The target was a DUF3168 domain-containing protein from Bacillales.

Target sequence: MIDMLSVIYEKLKTNEVIKAQCGSRIFYYELPETAATDKPFMLIIPMDVPVPVNYGGNTNHSEEYLYQIDVQSHDRKVVKIVQNEIRKELENINLYQQTNGFDEYFNGTKRYVDARRYIGIPFRYQLDTQ

Starting nanobody, numbered sequentially along the chain: QVQLQESGGGLVQPGGSLRLSCAASGFISDFHLMNWVRQAPGEGREWVSSINWDGTRIYYADSVKGRFTIARDNVKNTLYLLMDSLKSDDTAVYYCARTPQYILRRVDFLDSWGQGTQVTVSS

Modelled complex:
């Protein structure tokens, strides 16, 4: 059984640019109540239960996944730099950016939020042969 | 940009009820939560309740659960807080504010504050 959240987390955590900016501040689903937020952070959010897209094939190869990934920072350039690296890493596992993302400055908190949604079939070519 | 205007506060006896309203002008989407927050004199801000875009996720602080009801009307772009069984501890200025959707219970992420509406519970 492959835990897709862990796969995404490990790929993003080991990216040198993401590591330099977010460090260990990569969380699932929601920001923990006790998390320090003076530095950039990332949320990885599964949006739906995986959806079957091909009948009769390998079920891991046949499921479509949808994730939202939020990056927040007091620095506008950081959210863009991190999201560009996320897009590159996720393309390598067949998760592609959708057009319905979110890019806003929260003036009251002085935070930039870049939230993007990524969709695809991460096991389509059986890149993980095990 | 979003502007928020709270109303409906007042003086009420313990056990009474009030309905607060928050009229919003500007952008609110499925990337946001709407929140009620209160601040008693000399105290920090206390998160009270949150609701997502379509009302399918609603959250309450333990101190108000079972007594307060949050609701929203997306046609009127208005947020409500129905407050029942009011106690003296509920005396505060009540504010509405927005946050990014997956930031829960964090008053330090609240954005676009109104002037607030005073709720006073006294005999």
């Amino acid at each position: 059984m492959i835990d897709m959240l862990s796969v995404i987390y490990e790929k993003l955590k080991t990216n040198e640019v993401i590591k330099a900016q977010c460090g260990s501040r990569i969380f699932y689903y929601e920001l923990p109540e006790t998390a320090a937020t003076d530095k950039p952070f990332m949320l990885i959010i599964p949006m739906d239960v995986p959806v079957p897209v091909n009948y009769g094939g390998n079920t891991n190869h046949s499921e479509e996944y949808l994730y939202q990934i939020d990056v927040q920072s007091h620095d506008r350039k950081v959210v863009k730099i991190v999201q560009n690296e996320i897009r590159k890493e996720l393309e390598n596992i067949n998760l592609y950016q959708q057009t319905n993302g979110f890019d806003e400055y929260f003036n009251g908190t002085k935070r930039y939020v870049d939230a993007r949604r990524y969709i695809g079939i991460p096991f389509r070519y059986q890149l993980d042969t095990q | 940009q979003v502007q928020l205007q709270e109303s409906g506060g007042g003086l009420v006896q313990p056990g009474g009820s009030l309905r607060l309203s928050c009229a919003a002008s500007g952008f609110i989407s499925d990337f946001h939560l709407m929140n009620w927050v209160r601040q008693a004199p000399g105290e920090g801000r206390e998160w009270v309740s949150s609701i997502n875009w379509d009302g399918t996720r609603i959250y309450y602080a333990d101190s108000v659960k079972g007594r307060f009801t949050i609701a929203r009307d997306n046609v009127k772009n208005t947020l409500y807080l129905l407050m029942d069984s009011l106690k003296s501890d509920d005396t505060a200025v009540y504010y509405c504010a927005r946050t990014p959707q997956y930031i829960l219970r964090r008053v330090d992420f609240l954005d676009s504050w109104g002037q607030g509406t005073q709720v006073t519970v006294s005999s």

All structures were predicted, and every effect on binding was computed from them rather than measured.

## Candidate 1

With p.Leu104Asn, p.Phe109Asp and p.Asp111Ser in CDR3, the binder was predicted to hold the target less firmly than the starting design, which remained the template. Phe109 had rested against target Leu31, Thr37, Phe41 and Arg111, whereas aspartate touched target Thr109 and formed a salt bridge with Arg111. Ser111 lacked the hydrogen bond to the target's Gly108 backbone, and Asn104 lost contact with target Glu30. The new charge pair probably could not repay these losses, although no mutation could be blamed individually.

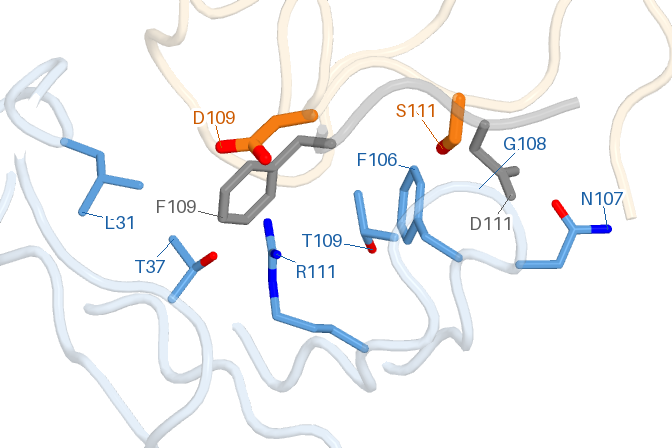
Binder mutations p.Phe109Asp and p.Asp111Ser near target Leu31, Thr37, Gly108 and Arg111, with old side chains gray, new ones orange and target residues blue. In every panel, a dashed line is a polar contact in that particular model; the text goes by what most predictions agree on, which may be fewer bonds.

## Candidate 2

The modelled interaction of the variant carrying p.Tyr102Phe, p.Ile103Leu and p.Asp111Ser lost strength against the template, which was kept. In CDR3, Phe102 still met target Ile45 but lost the backbone hydrogen bond to Leu31. Leu103 no longer reached target Phe41. Ser111 only grazed target Gly108, giving up both that hydrogen bond and the contact with Phe106. Even conservative replacements, taken together, appeared to disturb the loop's fit.

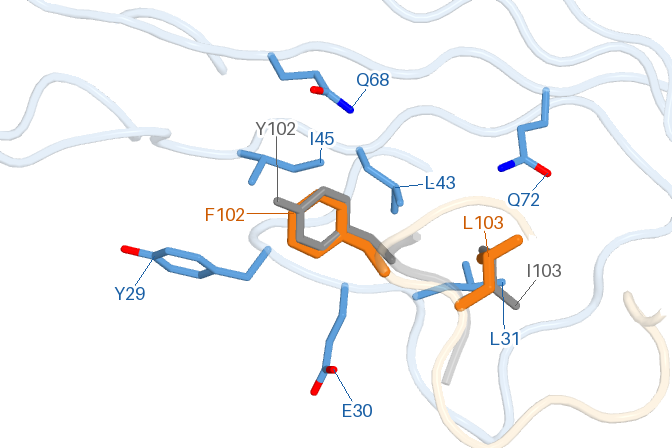
Mutations p.Tyr102Phe and p.Ile103Leu beside target Leu31, Leu43 and Ile45.

## Candidate 3

In terms of predicted binding, p.His32Asn with p.Tyr102Gly was an improvement, and this candidate became the template. In CDR1, Asn32 kept histidine's contact with target Phe102 but not those with Glu104 and Phe106. In CDR3, Gly102 gave up target Ile45 while preserving the backbone hydrogen bond to Leu31, which requires no side chain. Elsewhere, binder Ser29 replaced Phe27 against target Phe102, Asp30 gained a backbone hydrogen bond with target Arg117, and Arg98 reached target Phe106. Smaller residues may have let the loops settle more favorably.

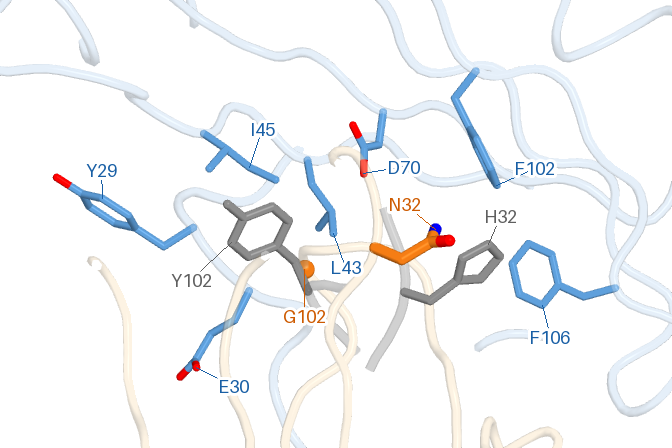
Mutations p.Tyr102Gly and p.His32Asn with target Ile45, Phe102 and Phe106.

## Candidate 4

When introduced into this binder, p.Asp30Trp severely impaired predicted binding and was discarded. The CDR1 aspartate had held target Arg117 through a salt bridge and a backbone hydrogen bond. Tryptophan instead lay against target Gln68 and Arg117, while its neighbors Phe31 and Asn32 lost contact with target Arg117 and Phe102, respectively. The bulky ring may have displaced the loop as well as removing its polar bonds.

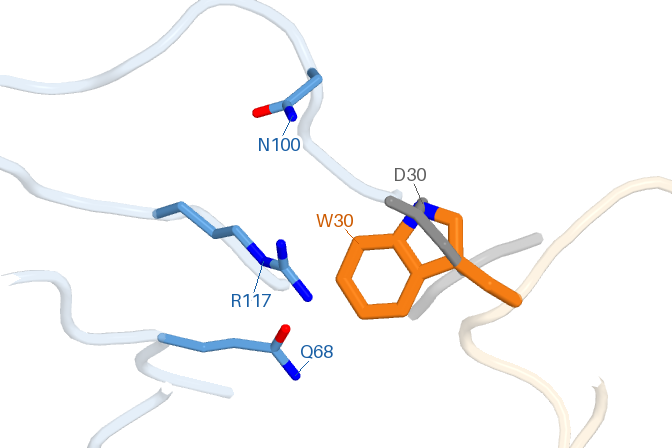
Mutation p.Asp30Trp near target Gln68, Asn100 and Arg117.

## Candidate 5

With p.Arg106Ser, the modelled binder held the target far less firmly, so arginine was retained. This CDR3 residue had lain along target Glu33 and hydrogen-bonded to the backbone of Pro32. Serine made no lasting contact, and binder Phe109 also lost target Phe41. Arginine carries hydrogen-bond donors at the end of a long side chain, and serine was probably too short to reach the same target loop.

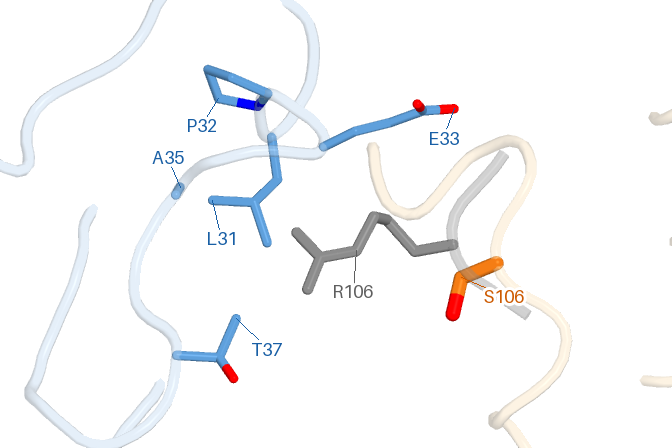
Mutation p.Arg106Ser beside target Pro32, Glu33 and Ala35.

## Candidate 6

The computed interaction of the p.Phe109Leu variant gained strength over the template, and the mutation was carried forward. Leucine preserved this CDR3 position's contacts with target Thr37 and Arg111 but dropped those with Leu31 and Phe41. Meanwhile, binder Phe31 gained target Asn100. The contacts alone did not explain the gain, though a smaller nonpolar side chain may have fitted more easily than the ring.

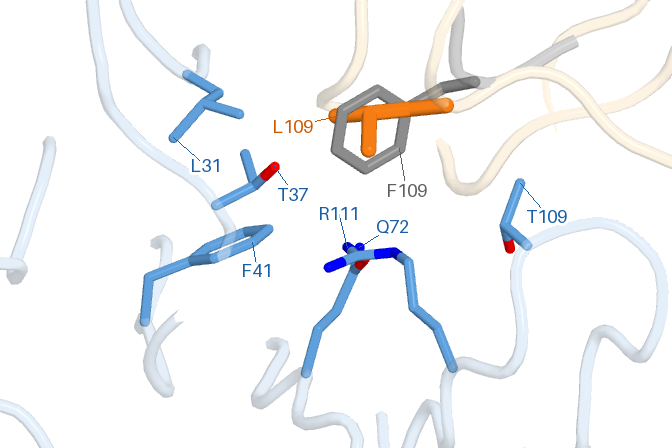
Mutation p.Phe109Leu among target Leu31, Thr37, Phe41 and Arg111.

## Candidate 7

For predicted binding, p.Asp30Ser with p.Leu104Ile was neither a clear gain nor a clear loss, and the template stood. Ile104 touched target Glu30 as leucine had. Ser30 merely brushed target Arg117, without the salt bridge or backbone hydrogen bond, and binder Phe31 lost target Asn100. The salt bridge thus seemed dispensable, suggesting that tryptophan's earlier penalty owed more to bulk than to lost charge.

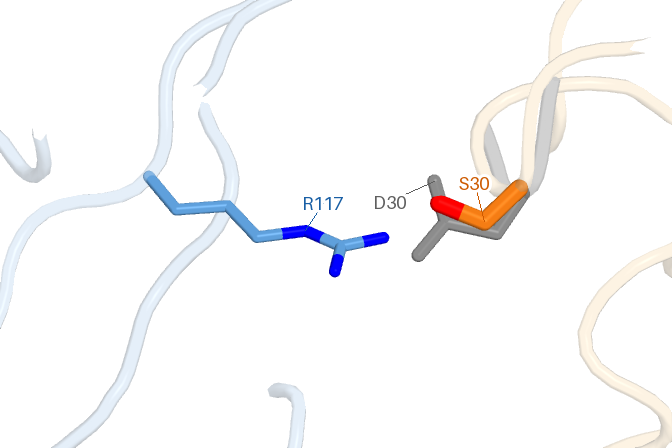
Mutation p.Asp30Ser next to target Arg117.

## Candidate 8

Introduced together into CDR3, p.Pro100Asn, p.Gly102Arg and p.Arg105His had essentially no effect on computed binding and were not adopted. Pro100 had contacted target Phe106 and Val113, whereas asparagine met Phe102. Arg102 exchanged the backbone hydrogen bond to target Leu31 for a salt bridge with Glu30. His105 scarcely reached target Glu33, where arginine had rested, and binder Ile103 lost target Phe41. The new interactions may have offset the losses.

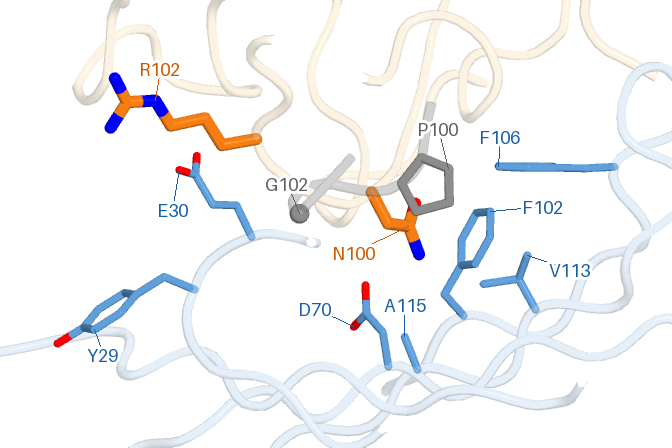
Mutations p.Pro100Asn and p.Gly102Arg with target Glu30, Phe102, Phe106 and Val113.

## Candidate 9

With p.Gly102Arg and p.Ile103Leu, the binder was expected to hold the target far less firmly, and both were dropped. The local contacts did not explain this: Arg102 kept the backbone bond to target Leu31 and added Tyr29, Glu30 and Ile45, while Leu103 retained target Leu31 and Phe41. In CDR1, however, Asp30 lost its bonds to target Arg117, and Phe31 lost target Asn100. Accommodating the altered CDR3 may have shifted the binder at CDR1's expense.

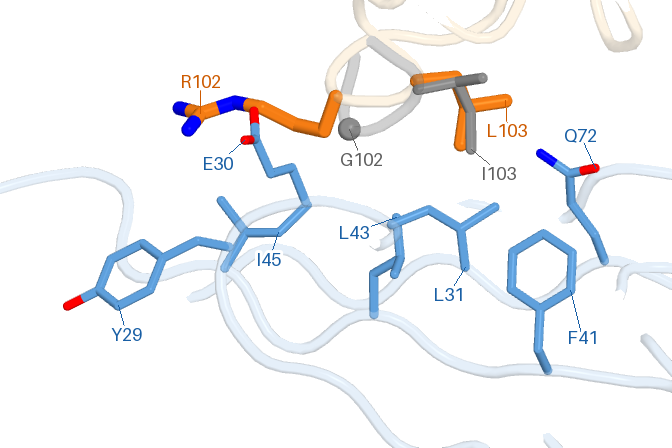
Mutations p.Gly102Arg and p.Ile103Leu near target Tyr29, Glu30, Leu31, Phe41 and Ile45.

## Candidate 10

The predicted interaction of the variant combining p.Arg98Asn and p.Asp111Phe lost much strength against the template, which was retained. At the base of CDR3, Arg98 had formed a salt bridge with target Glu104 and leaned on Phe106; asparagine did neither. Phe111 contacted target Phe106 and Val113 but lacked aspartate's hydrogen bonds to the Gly108 and Thr109 backbone. Binder Pro100 and Leu109 also lost target Phe106 and Arg111, respectively. Added nonpolar surface apparently could not replace these polar anchors, whose separate contributions remained unknown.

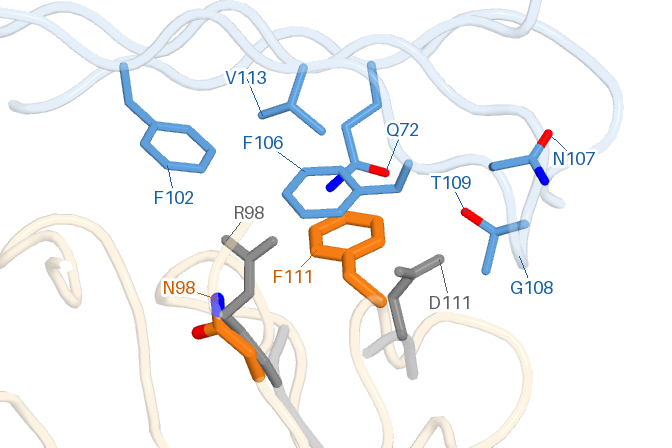
Mutations p.Asp111Phe and p.Arg98Asn near target Phe106, Gly108, Thr109 and Val113.

## Candidate 11

In terms of modelled binding, p.Phe31Asn was a large step backward, and phenylalanine stayed. Its ring had nestled CDR1 among target Gln68, Asn100, Gly101, Phe102, Ala115 and Arg117. Asparagine reached only target Phe102 and, through a hydrogen bond, Gln68. Binder Asp30, Asn32 and Leu104 also lost contacts, although Asp111 gained a hydrogen bond to the target's Asn107 backbone. A small polar group probably could not cover this broad patch.

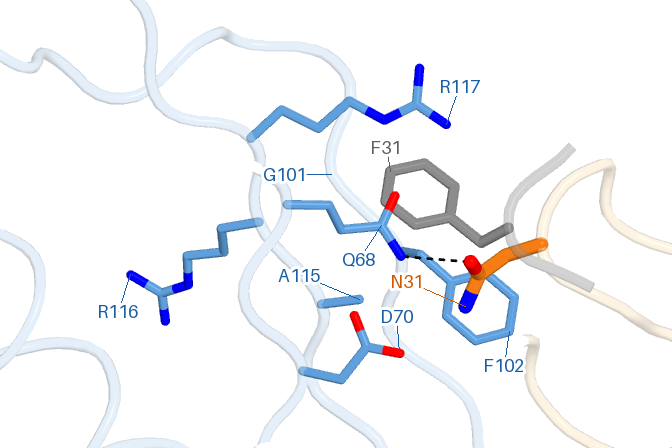
Mutation p.Phe31Asn among target Gln68, Phe102, Ala115 and Arg117.

## Candidate 12

When placed in the template, p.Leu109Tyr impaired predicted binding and was set aside. Tyrosine kept target Arg111 and hydrogen-bonded to Gln72, but gave up Thr37, while binder Phe31 lost target Asn100. Leucine had now outperformed both phenylalanine and tyrosine, suggesting that a compact aliphatic shape mattered more here than an extra hydrogen bond.

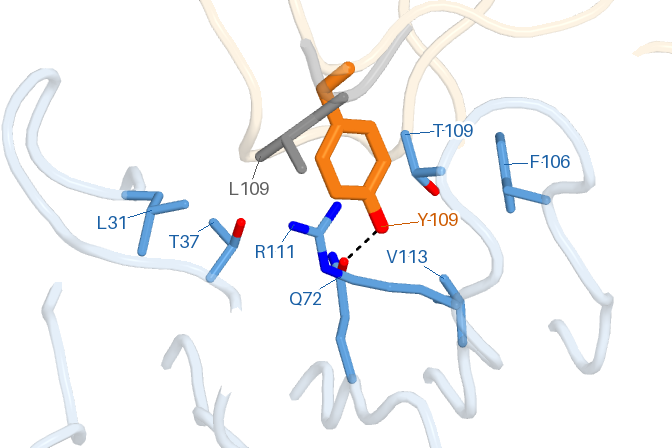
Mutation p.Leu109Tyr beside target Thr37, Gln72 and Arg111.

## Candidate 13

With p.Arg106Ile, the binder held the target less firmly in the prediction, leaving the template unchanged. In this template, arginine hydrogen-bonded to the backbone of target Pro32, Glu33 and Ala35. Isoleucine lay against target Leu31 and Glu33, but its side chain could donate no hydrogen bonds. Together with the serine result, this implied that the target loop preferred both reach and polar bonding.

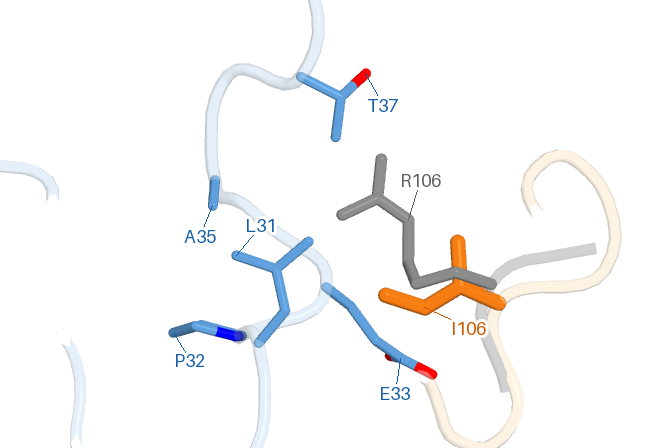
Mutation p.Arg106Ile near target Leu31, Pro32, Glu33 and Ala35.

## Candidate 14

The computed interaction of the p.Asn32His variant lost strength against the template, so asparagine remained. Both residues touched target Phe102, but with histidine, binder Ser29, Phe31 and Leu104 lost target Phe102, Asn100 and Glu30, respectively. This reversal isolated one mutation from candidate 3 and supported a benefit from Asn32 itself, perhaps through the seating of CDR1. It did not establish whether Gly102 also helped.

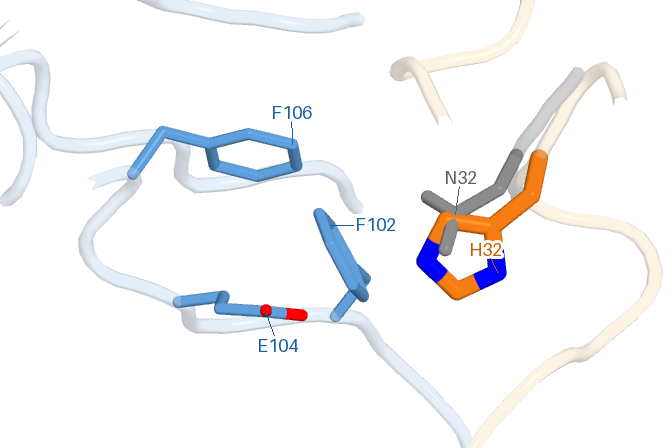
Mutation p.Asn32His with target Phe102, Glu104 and Phe106.

## Candidate 15

For predicted binding, the CDR3 combination of p.Thr99Ser, p.Gln101Leu and p.Val107Leu was an improvement over the template and was adopted. Gln101 had only skimmed the target, whereas leucine settled against target Ile45 and Met47. Binder position 99 still only grazed target Phe106, and position 107 still had no stable partner. Arg57 in CDR2 gained a hydrogen bond to the target's Pro46 backbone, while binder Asp30 lost its salt bridge to target Arg117. Leu101's hydrophobic match was a plausible cause, but it was never tested alone.

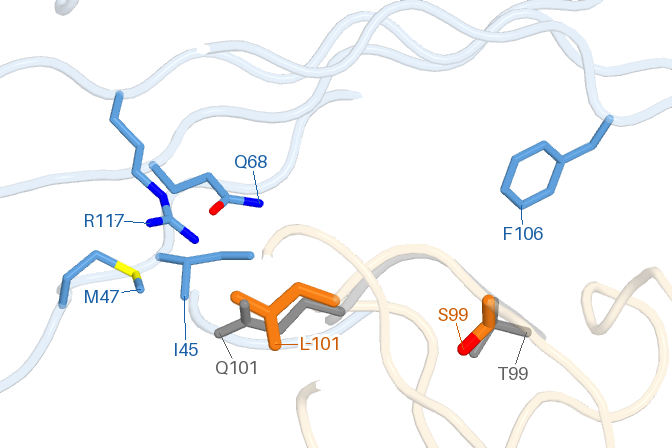
Mutations p.Gln101Leu and p.Thr99Ser near target Ile45, Met47 and Phe106.

## The resulting design

Candidate 15 was the best overall, with a confidently modelled interface and far better predicted binding than the starting nanobody. It carried p.His32Asn, p.Thr99Ser, p.Gln101Leu, p.Tyr102Gly, p.Val107Leu and p.Phe109Leu.

Final sequence: QVQLQESGGGLVQPGGSLRLSCAASGFISDFNLMNWVRQAPGEGREWVSSINWDGTRIYYADSVKGRFTIARDNVKNTLYLLMDSLKSDDTAVYYCARSPLGILRRLDLLDSWGQGTQVTVSS

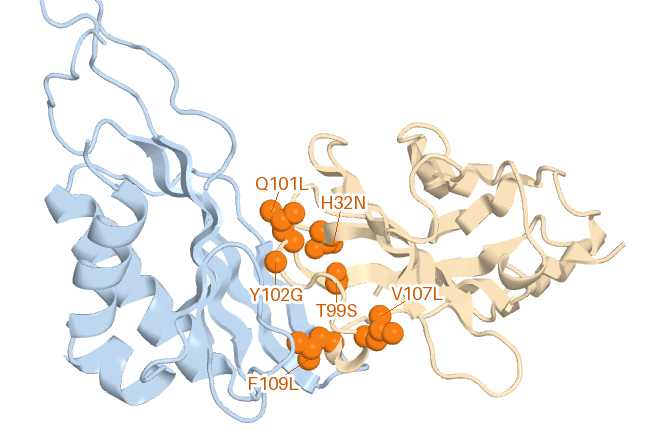
The whole final complex, with the target pale blue, the binder pale orange and side chains that differ from the start as orange spheres.

The predictions favored an aromatic ring at binder position 31, against the target patch around Phe102 and Ala115, and arginine at binder position 106, bonding to the target backbone at Pro32, Glu33 and Ala35. Single mutations also favored leucine over aromatic residues at binder position 109, and asparagine over histidine at 32.

Less directly, combined mutations supported Arg98 opposite target Glu104, Asp111 against the target's Gly108 loop, and a nonpolar Leu101 on target Ile45 and Met47. They were also consistent with keeping Gly102 and Ile103 beside target Leu31.

The predictions argued against tryptophan at binder position 30, a small polar residue at 31, shorter side chains at 106, and removing the charged residues at 98 and 111 together. A new local contact was generally not favored when it came at the cost of these anchors.